Side-chain changes in a minibinder against a maleylpyruvate isomerase domain protein

The target is a mycothiol-dependent maleylpyruvate isomerase metal-binding domain-containing protein from Actinomycetota, and the binder is a 79-residue helical miniprotein. All structures and binding changes described here are computed, not measured.

The target sequence, which may be one domain of the protein: MLVKEDYTFVLEKDMNALVAACLEDPEAQVLACPDWNNADLLDHVIMVWGFACAQVKATNPEKPARAEIIEGQDDLDLEVLANTVLGNLYEALALCDPTQPAWNWSPDLTCGFWIRRMTHETAIHRWDAENAIGKQAEIHSDISLDTLAEVIEMAMQFHIGGPVAEFPKGTLHVHCTDADGEWLLTSSGSDLVVTREHAKADVAARGTASDLALWLWRRGDAGVEFFGDQSLLNAWTSLVP

The starting design: MFDKLLEYIEENFPDDPDFKELYEKVKENAEKYDSGEISLRQLMRIASDLTPDVMEEKGASVEDVPDLLVNIWFYHPRN

Folding the sequences together gives this model.
């Protein structure tokens, strides 16, 4: 079971590596985000990190009326801005009580959500940035397993714009070959039930935790073995925002 | 990157002239971003400033604004 310090240890490393990769070659094209180069990716994470920091510091479970944006960001050198936002978020997460209130779009209105979400967001985007510059980064299996659990158990159901109202009809089974991860997703169309069980399903995906996580976060399907109807598989993956 | 904002406008306010104006302002700045005149961060800041103001002025639900912006920020981009 991961605790706060497990997340923040990885997060600090991943934030620094992400910034370094983006600054090494800001023009490198991000494979998973074809409209973006690494400068765009860095701009994206600066805004994401700033927003998360604002929610953690506010200690308020209520939805904010406006998104907080760092004042004067257009006046700062990009490297200075990135490192400032990095330091502010890391400090806020390292110091917070995971149970303290913080708004987000999930049922878990605590800073614990932001600790986990920022660790996963940063790990995936570090992979993006390093892949763009030709480094073959992997996400460590413990973090890969946890973000795979997050996407299946949370992100497919709870979007920023509100809970998902319609799901593909049928069943999907997801099985990790290198870790203790197994899910059965069952839907009648109007609701989704996720269980930790092995079962024959209409469609299935099998691979390492890292390969499955990358697949569900839309970074390709290398190393993943699929069974069943491709159109139903695509319907399931379309639930990830 | 603006797919969620555009979907929201099309689904909820398809013929409202103020939301059409918001859409056009965001599109104009997206073209500046595409040409390299402004950065992605600058584009996102402009969209983040404009969207709440229009929603508040028209009495639309400002509660949706953070969802739209955070959706853009956290789960964009798509393959």
């Amino acid at each position: 079971m991961l605790v706060k310090e497990d997340y923040t240890f990885v997060l600090e490393k991943d934030m620094n590596a992400l910034v370094a990769a983006c600054l090494e070659d800001p023009e490198a094209q991000v494979l998973a985000c074809p409209d973006w180069n690494n400068a765009d990716l860095l701009d994206h994470v600066i805004m994401v990190w700033g927003f998360a920091c604002a929610q953690v510091k506010a200690t308020n479970p209520e939805k904010p009326a406006r998104a907080e944006i760092i004042e004067g960001q257009d006046d700062l050198d990009l490297e200075v801005l990135a490192n400032t936002v990095l330091g502010n978020l890391y400090e806020a997460l390292a110091l917070c009580d995971p149970t303290q209130p913080a708004w987000n779009w999930s049922p878990d209105l605590t800073c614990g959500f932001w600790i986990r979400r920022m660790t996963h967001e940063t790990a995936i985007h570090r992979w993006d940035a390093e892949n763009a510059i030709g480094k073959q980064a992997e996400i460590h299996s413990d973090i890969s397993l946890d973000t795979l659990a997050e996407v299946i158990e949370m992100a497919m159901q709870f979007h920023i714009g509100g809970p998902v109202a319609e799901f593909p009809k049928g069943t999907l089974h997801v099985h990790c070959t290198d870790a203790d991860g197994e899910w059965l997703l069952t839907s009648s169309g109007s609701d989704l039930v996720v269980t930790r069980e092995h079962a024959k399903a209409d469609v299935a995906a099998r691979g390492t935790a890292s390969d499955l996580a990358l697949w569900l976060w839309r970074r390709g399907d290398a190393g993943v073995e699929f069974f069943g109807d491709q159109s139903l598989l695509n319907a399931w993956t379309s639930l990830v925002p | 990157m603006f797919d969620k904002l555009l979907e929201y406008i099309e689904e909820n306010f398809p013929d409202d002239p103020d939301f059409k104006e918001l859409y056009e302002k965001v599109k104009e700045n997206a073209e500046k971003y595409d040409s390299g005149e402004i950065s992605l961060r600058q584009l996102m800041r402009i969209a983040s400033d404009l969207t709440p103001d229009v929603m508040e002025e028209k009495g639309a639900s400002v509660e949706d604004v953070p969802d739209l912006l955070v959706n853009i920020w956290f789960y964009h981009p798509r393959n």

The binder sits mainly on its third and fourth helices. Along helix 3, Leu40 and Met44 rest on the target's Trp36 and Met47, while Arg41, Arg45 and Asp53 form salt bridges with the target's Asp43, Asp74 and Arg66. Helix 4 sets Val70, Trp73 and Phe74 against a hydrophobic patch around the target's Phe51. Each step alters the working design, meaning the best one so far.

Step 1. With phenylalanine in place of Pro52, the binder is predicted to gain a great deal of affinity. The proline, in helix 3, touches only the target's Arg66, whereas the new ring also reaches Phe51, Pro64 and Ala65. The binder's Glu56 gains a salt bridge to that arginine, and its Leu69 takes over from Pro66 against the target's Pro64. The ring probably fills underused space, and removing a proline may also steady the helix. The change is carried forward.

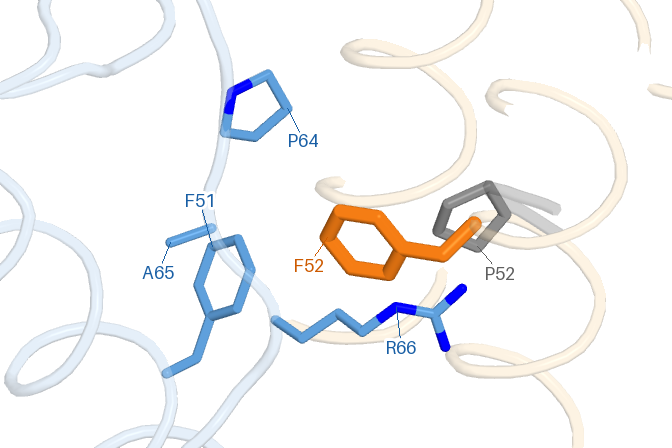
Phenylalanine (orange) in place of Pro52 (gray), with the target's Phe51, Pro64, Ala65 and Arg66 in blue and the old binder laid onto the new pose. Dashes in these pictures mark polar contacts in a single prediction; the text follows the consensus of the predictions, so the two can differ.

Step 2. Computationally, the binder carrying glutamine in place of Asp49 binds comparably to the working design. The helix 3 aspartate forms a salt bridge with the target's Arg66, while neutral glutamine only grazes Arg66 and Ile69. The binder's other nearby acids may make this bridge dispensable. Asp49 stays.

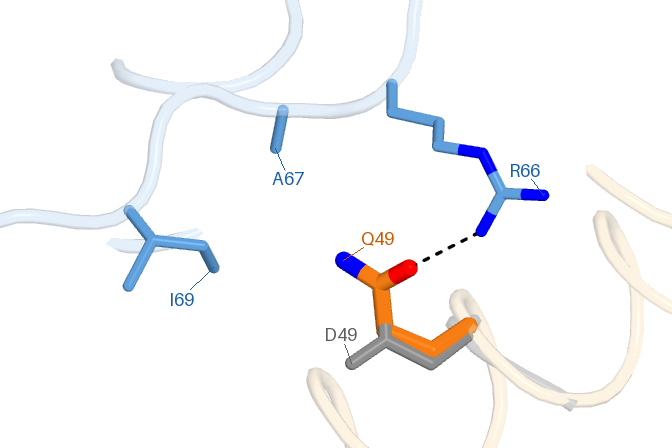
Glutamine in place of Asp49, beside the target's Arg66, Ala67 and Ile69.

Step 3. Arginine in place of Met1 has no clear effect on predicted binding. The binder's first residue trades packing on the target's Trp36 for a salt bridge with neighboring Asp35. The two may be of similar worth, or a chain end may be too mobile for either to matter. Met1 is kept.

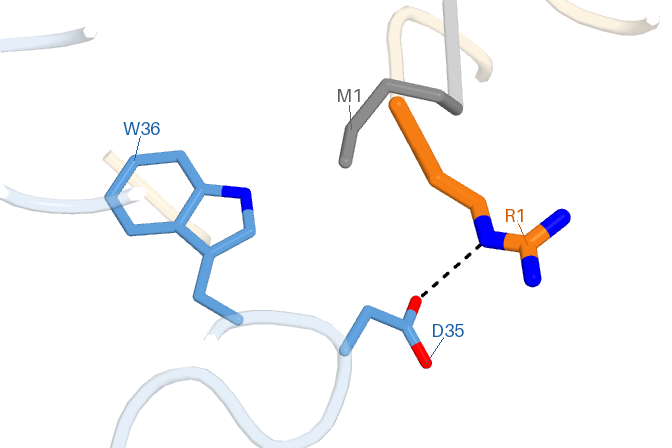
Arginine in place of Met1, with the target's Asp35 and Trp36.

Step 4. The variant with phenylalanine in place of Leu40 is expected to lose affinity. Both side chains, at the start of helix 3, meet the target's Trp36, Asp40, Asp43 and His44, so the contacts do not explain the loss. A larger, rigid ring may simply fit less comfortably. The working design keeps leucine.

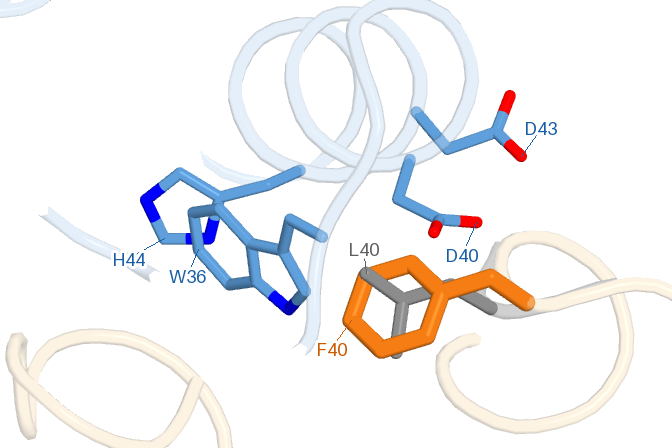
Phenylalanine in place of Leu40, among the target's Trp36, Asp40, Asp43 and His44.

Step 5. In the model, the binder with valine in place of Asn71 binds about as well as the working design. Either residue lies against the target's Ile160 from helix 4. Valine is the more natural partner for isoleucine, and the binder's Tyr8 and Arg78 pick up contacts too, but no clear benefit follows. Asn71 remains.

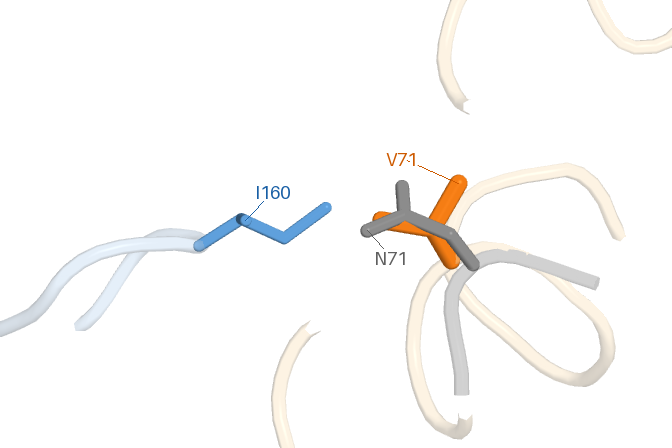
Valine in place of Asn71, next to the target's Ile160.

Step 6. Leucine in place of Phe52 is strongly unfavorable for predicted binding. Like the original proline, it touches the target's Arg66 but misses Phe51, Pro64 and Ala65. Leucine suits a helix well, so the gain in step 1 probably owes more to the ring's reach and flat face than to removing proline. Phe52 stays.

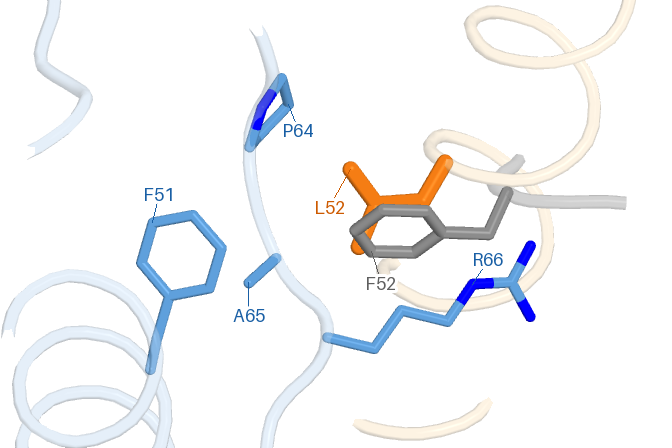
Leucine in place of Phe52, with the target's Phe51, Pro64, Ala65 and Arg66.

Step 7. With tyrosine in place of Trp73, the binder is predicted to gain affinity by a wide margin. This helix 4 position keeps its contacts with the target's Met47 and Phe51 and adds Val48. Meanwhile the binder's Leu69 reaches the target's Phe51, and the binder's His76 forms hydrogen bonds with the target's His44 and His125. A smaller side chain may let the whole region settle more snugly. Tyr73 joins the working design.

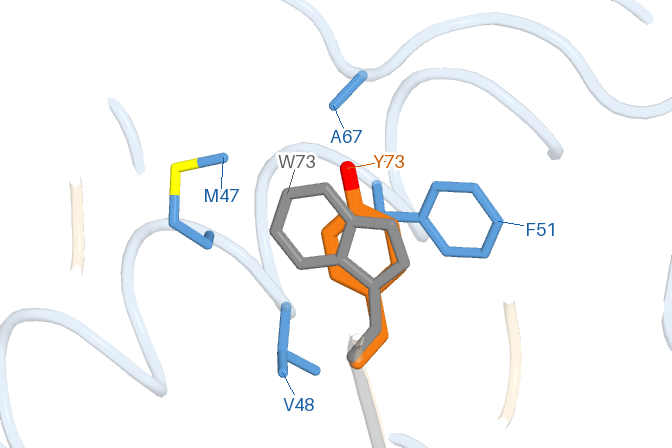
Tyrosine in place of Trp73, with the target's Met47, Val48, Phe51 and Ala67.

Step 8. The binder carrying isoleucine in place of Pro77 is computed to bind much like the working design. In the tail after helix 4, proline rests on the target's Trp36, while isoleucine lies against Trp217 and Pro241 instead. One hydrophobic contact seems to substitute for another, and Pro77 is retained.

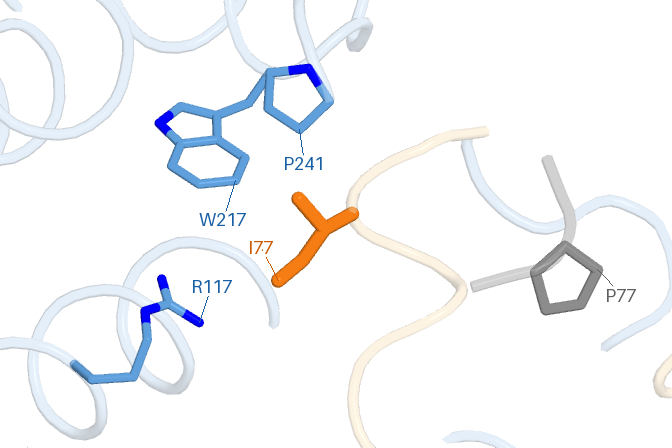
Isoleucine in place of Pro77, with the target's Arg117, Trp217 and Pro241 and the old binder laid onto the new pose.

Step 9. Lysine in place of Pro66 is favorable for predicted binding. The helix 4 proline touches the target's Trp103, and lysine extends to Trp105 as well. A long, positively charged side chain can pair well with tryptophan rings. The binder's Met55 and Val62 also gain contact with the target's Lys63, so a shift in the helix may contribute. Lys66 is carried forward.

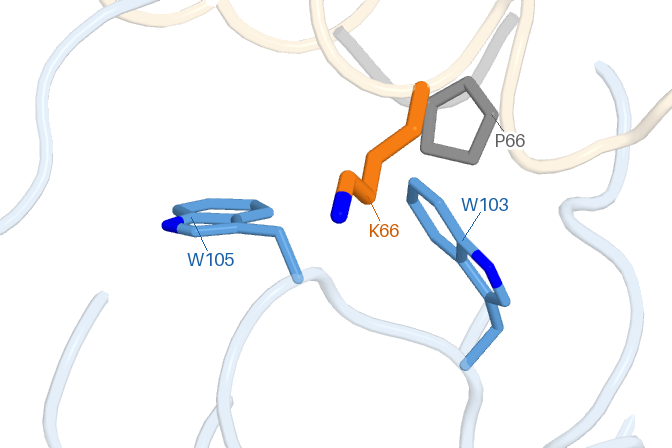
Lysine in place of Pro66, beside the target's Trp103 and Trp105.

Step 10. The variant with leucine in place of His76 is expected to keep the working design's affinity. Both residues pack from the tail against the target's Cys33, Trp36 and His125. Since leucine's side chain cannot form hydrogen bonds, those seen in step 7 appear inessential. His76 stays.

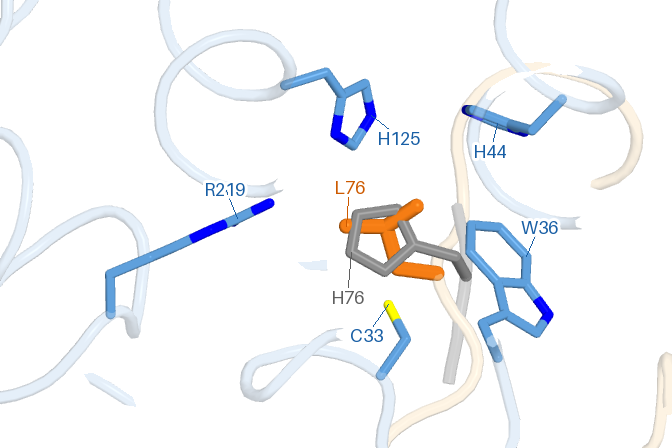
Leucine in place of His76, among the target's Cys33, Trp36, His44, His125 and Arg219.

Step 11. Computationally, the binder with lysine in place of Asp53 binds less well than the working design. A salt bridge from helix 3 to the target's Arg66 gives way to a like charge that hardly meets the arginine. The binder's Tyr8 also loses contacts, and its Tyr33 loses a hydrogen bond to the target's Asp40. Charge reversal is the likeliest cause, and the aspartate is kept.

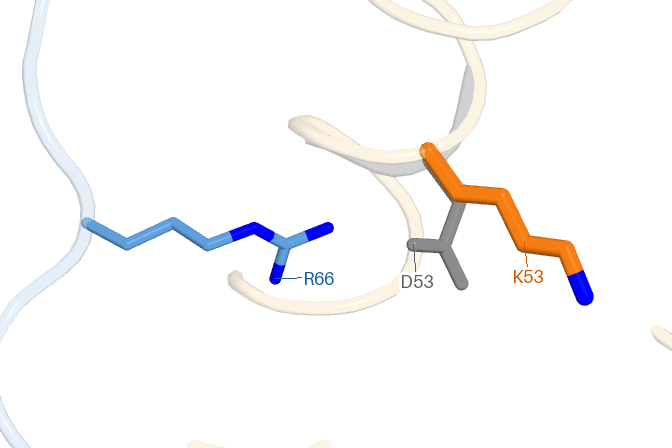
Lysine in place of Asp53, near the target's Arg66.

Step 12. Arginine in place of Asp67 makes little difference to modelled binding. From helix 4, aspartate touches the target's Ile160 and hydrogen-bonds to the backbone of Gly161. Arginine instead meets Phe158 and Gly162 in the same target loop and bonds to the backbone of His159. Backbone offers both donors and acceptors, which may be why either charge serves. Asp67 remains.

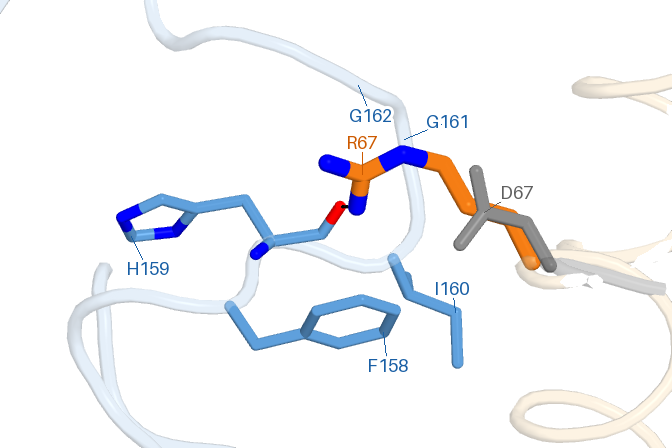
Arginine in place of Asp67, along the target's Phe158 through Gly162.

Step 13. With methionine in place of Asn71, predicted affinity holds about level. The partner is again the target's Ile160, with packing gained and lost elsewhere. As with valine, a more hydrophobic side chain seems to add little here, so the working design is unchanged.

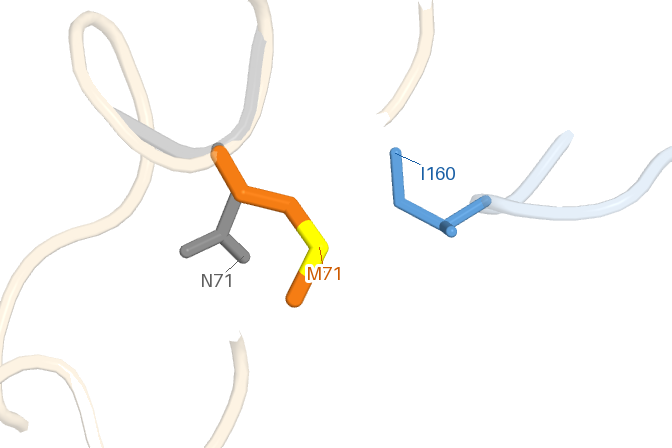
Methionine in place of Asn71, beside the target's Ile160.

Step 14. In the model, the binder carrying tyrosine in place of Arg41 binds on a par with the working design. This helix 3 position loses its salt bridge to the target's Asp43 but still packs against Asp43, Met47 and Leu81. New contact with the target's Ile46 and a hydrogen bond to its Gln73 plausibly compensate. Arg41 is retained.

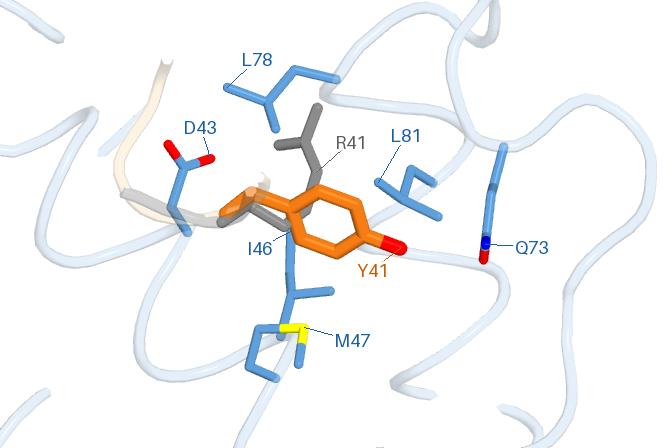
Tyrosine in place of Arg41, with the target's Asp43, Ile46, Met47, Gln73, Leu78 and Leu81.

Step 15. Methionine in place of Tyr73 is roughly neutral for predicted binding. It keeps the target's Met47 and Phe51 as partners and lets go of Val48. Neither that contact nor tyrosine's ring and hydroxyl seem necessary, which suggests that step 7 mainly relieves tryptophan's bulk. Tyr73 stays.

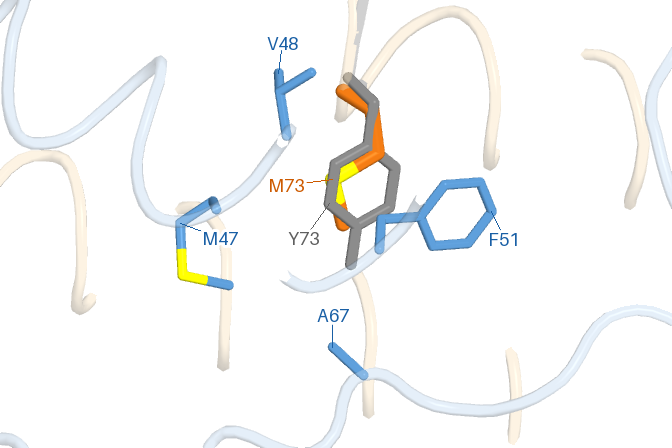
Methionine in place of Tyr73, with the target's Met47, Val48, Phe51 and Ala67.

The best design overall carries phenylalanine in place of Pro52, tyrosine in place of Trp73 and lysine in place of Pro66. It ranks far above the start, and its interface is predicted with confidence.

Its sequence: MFDKLLEYIEENFPDDPDFKELYEKVKENAEKYDSGEISLRQLMRIASDLTFDVMEEKGASVEDVKDLLVNIYFYHPRN

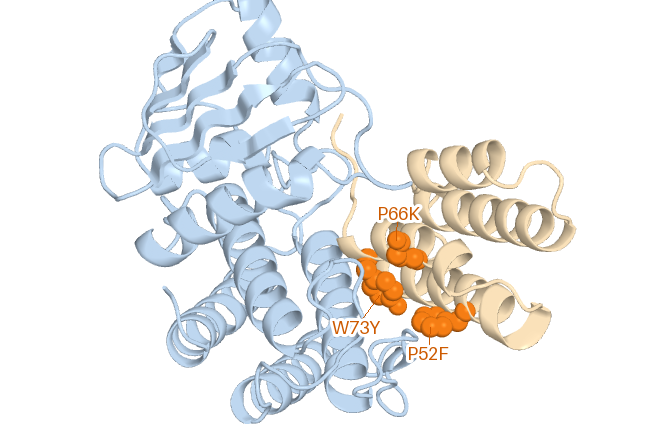
The final complex, with the target in pale blue, the binder in pale orange and the side chains that differ from the start as orange spheres.

The predictions favor a binder that covers the surface around the target's Phe51 with carefully sized side chains. That means phenylalanine at binder position 52 and tyrosine or methionine at 73, alongside Phe74, which packs extensively but is never varied. They also favor lysine at 66 against the target's Trp103 and Trp105, leucine at 40 beside its Trp36, and an acid at 53 facing its Arg66.

Binder positions 1, 41, 49, 67, 71, 76 and 77 accept the alternatives tried with little predicted effect. The choices to avoid, on these predictions, are proline or leucine at 52, tryptophan at 73, proline at 66, phenylalanine at 40 and a positive charge at 53.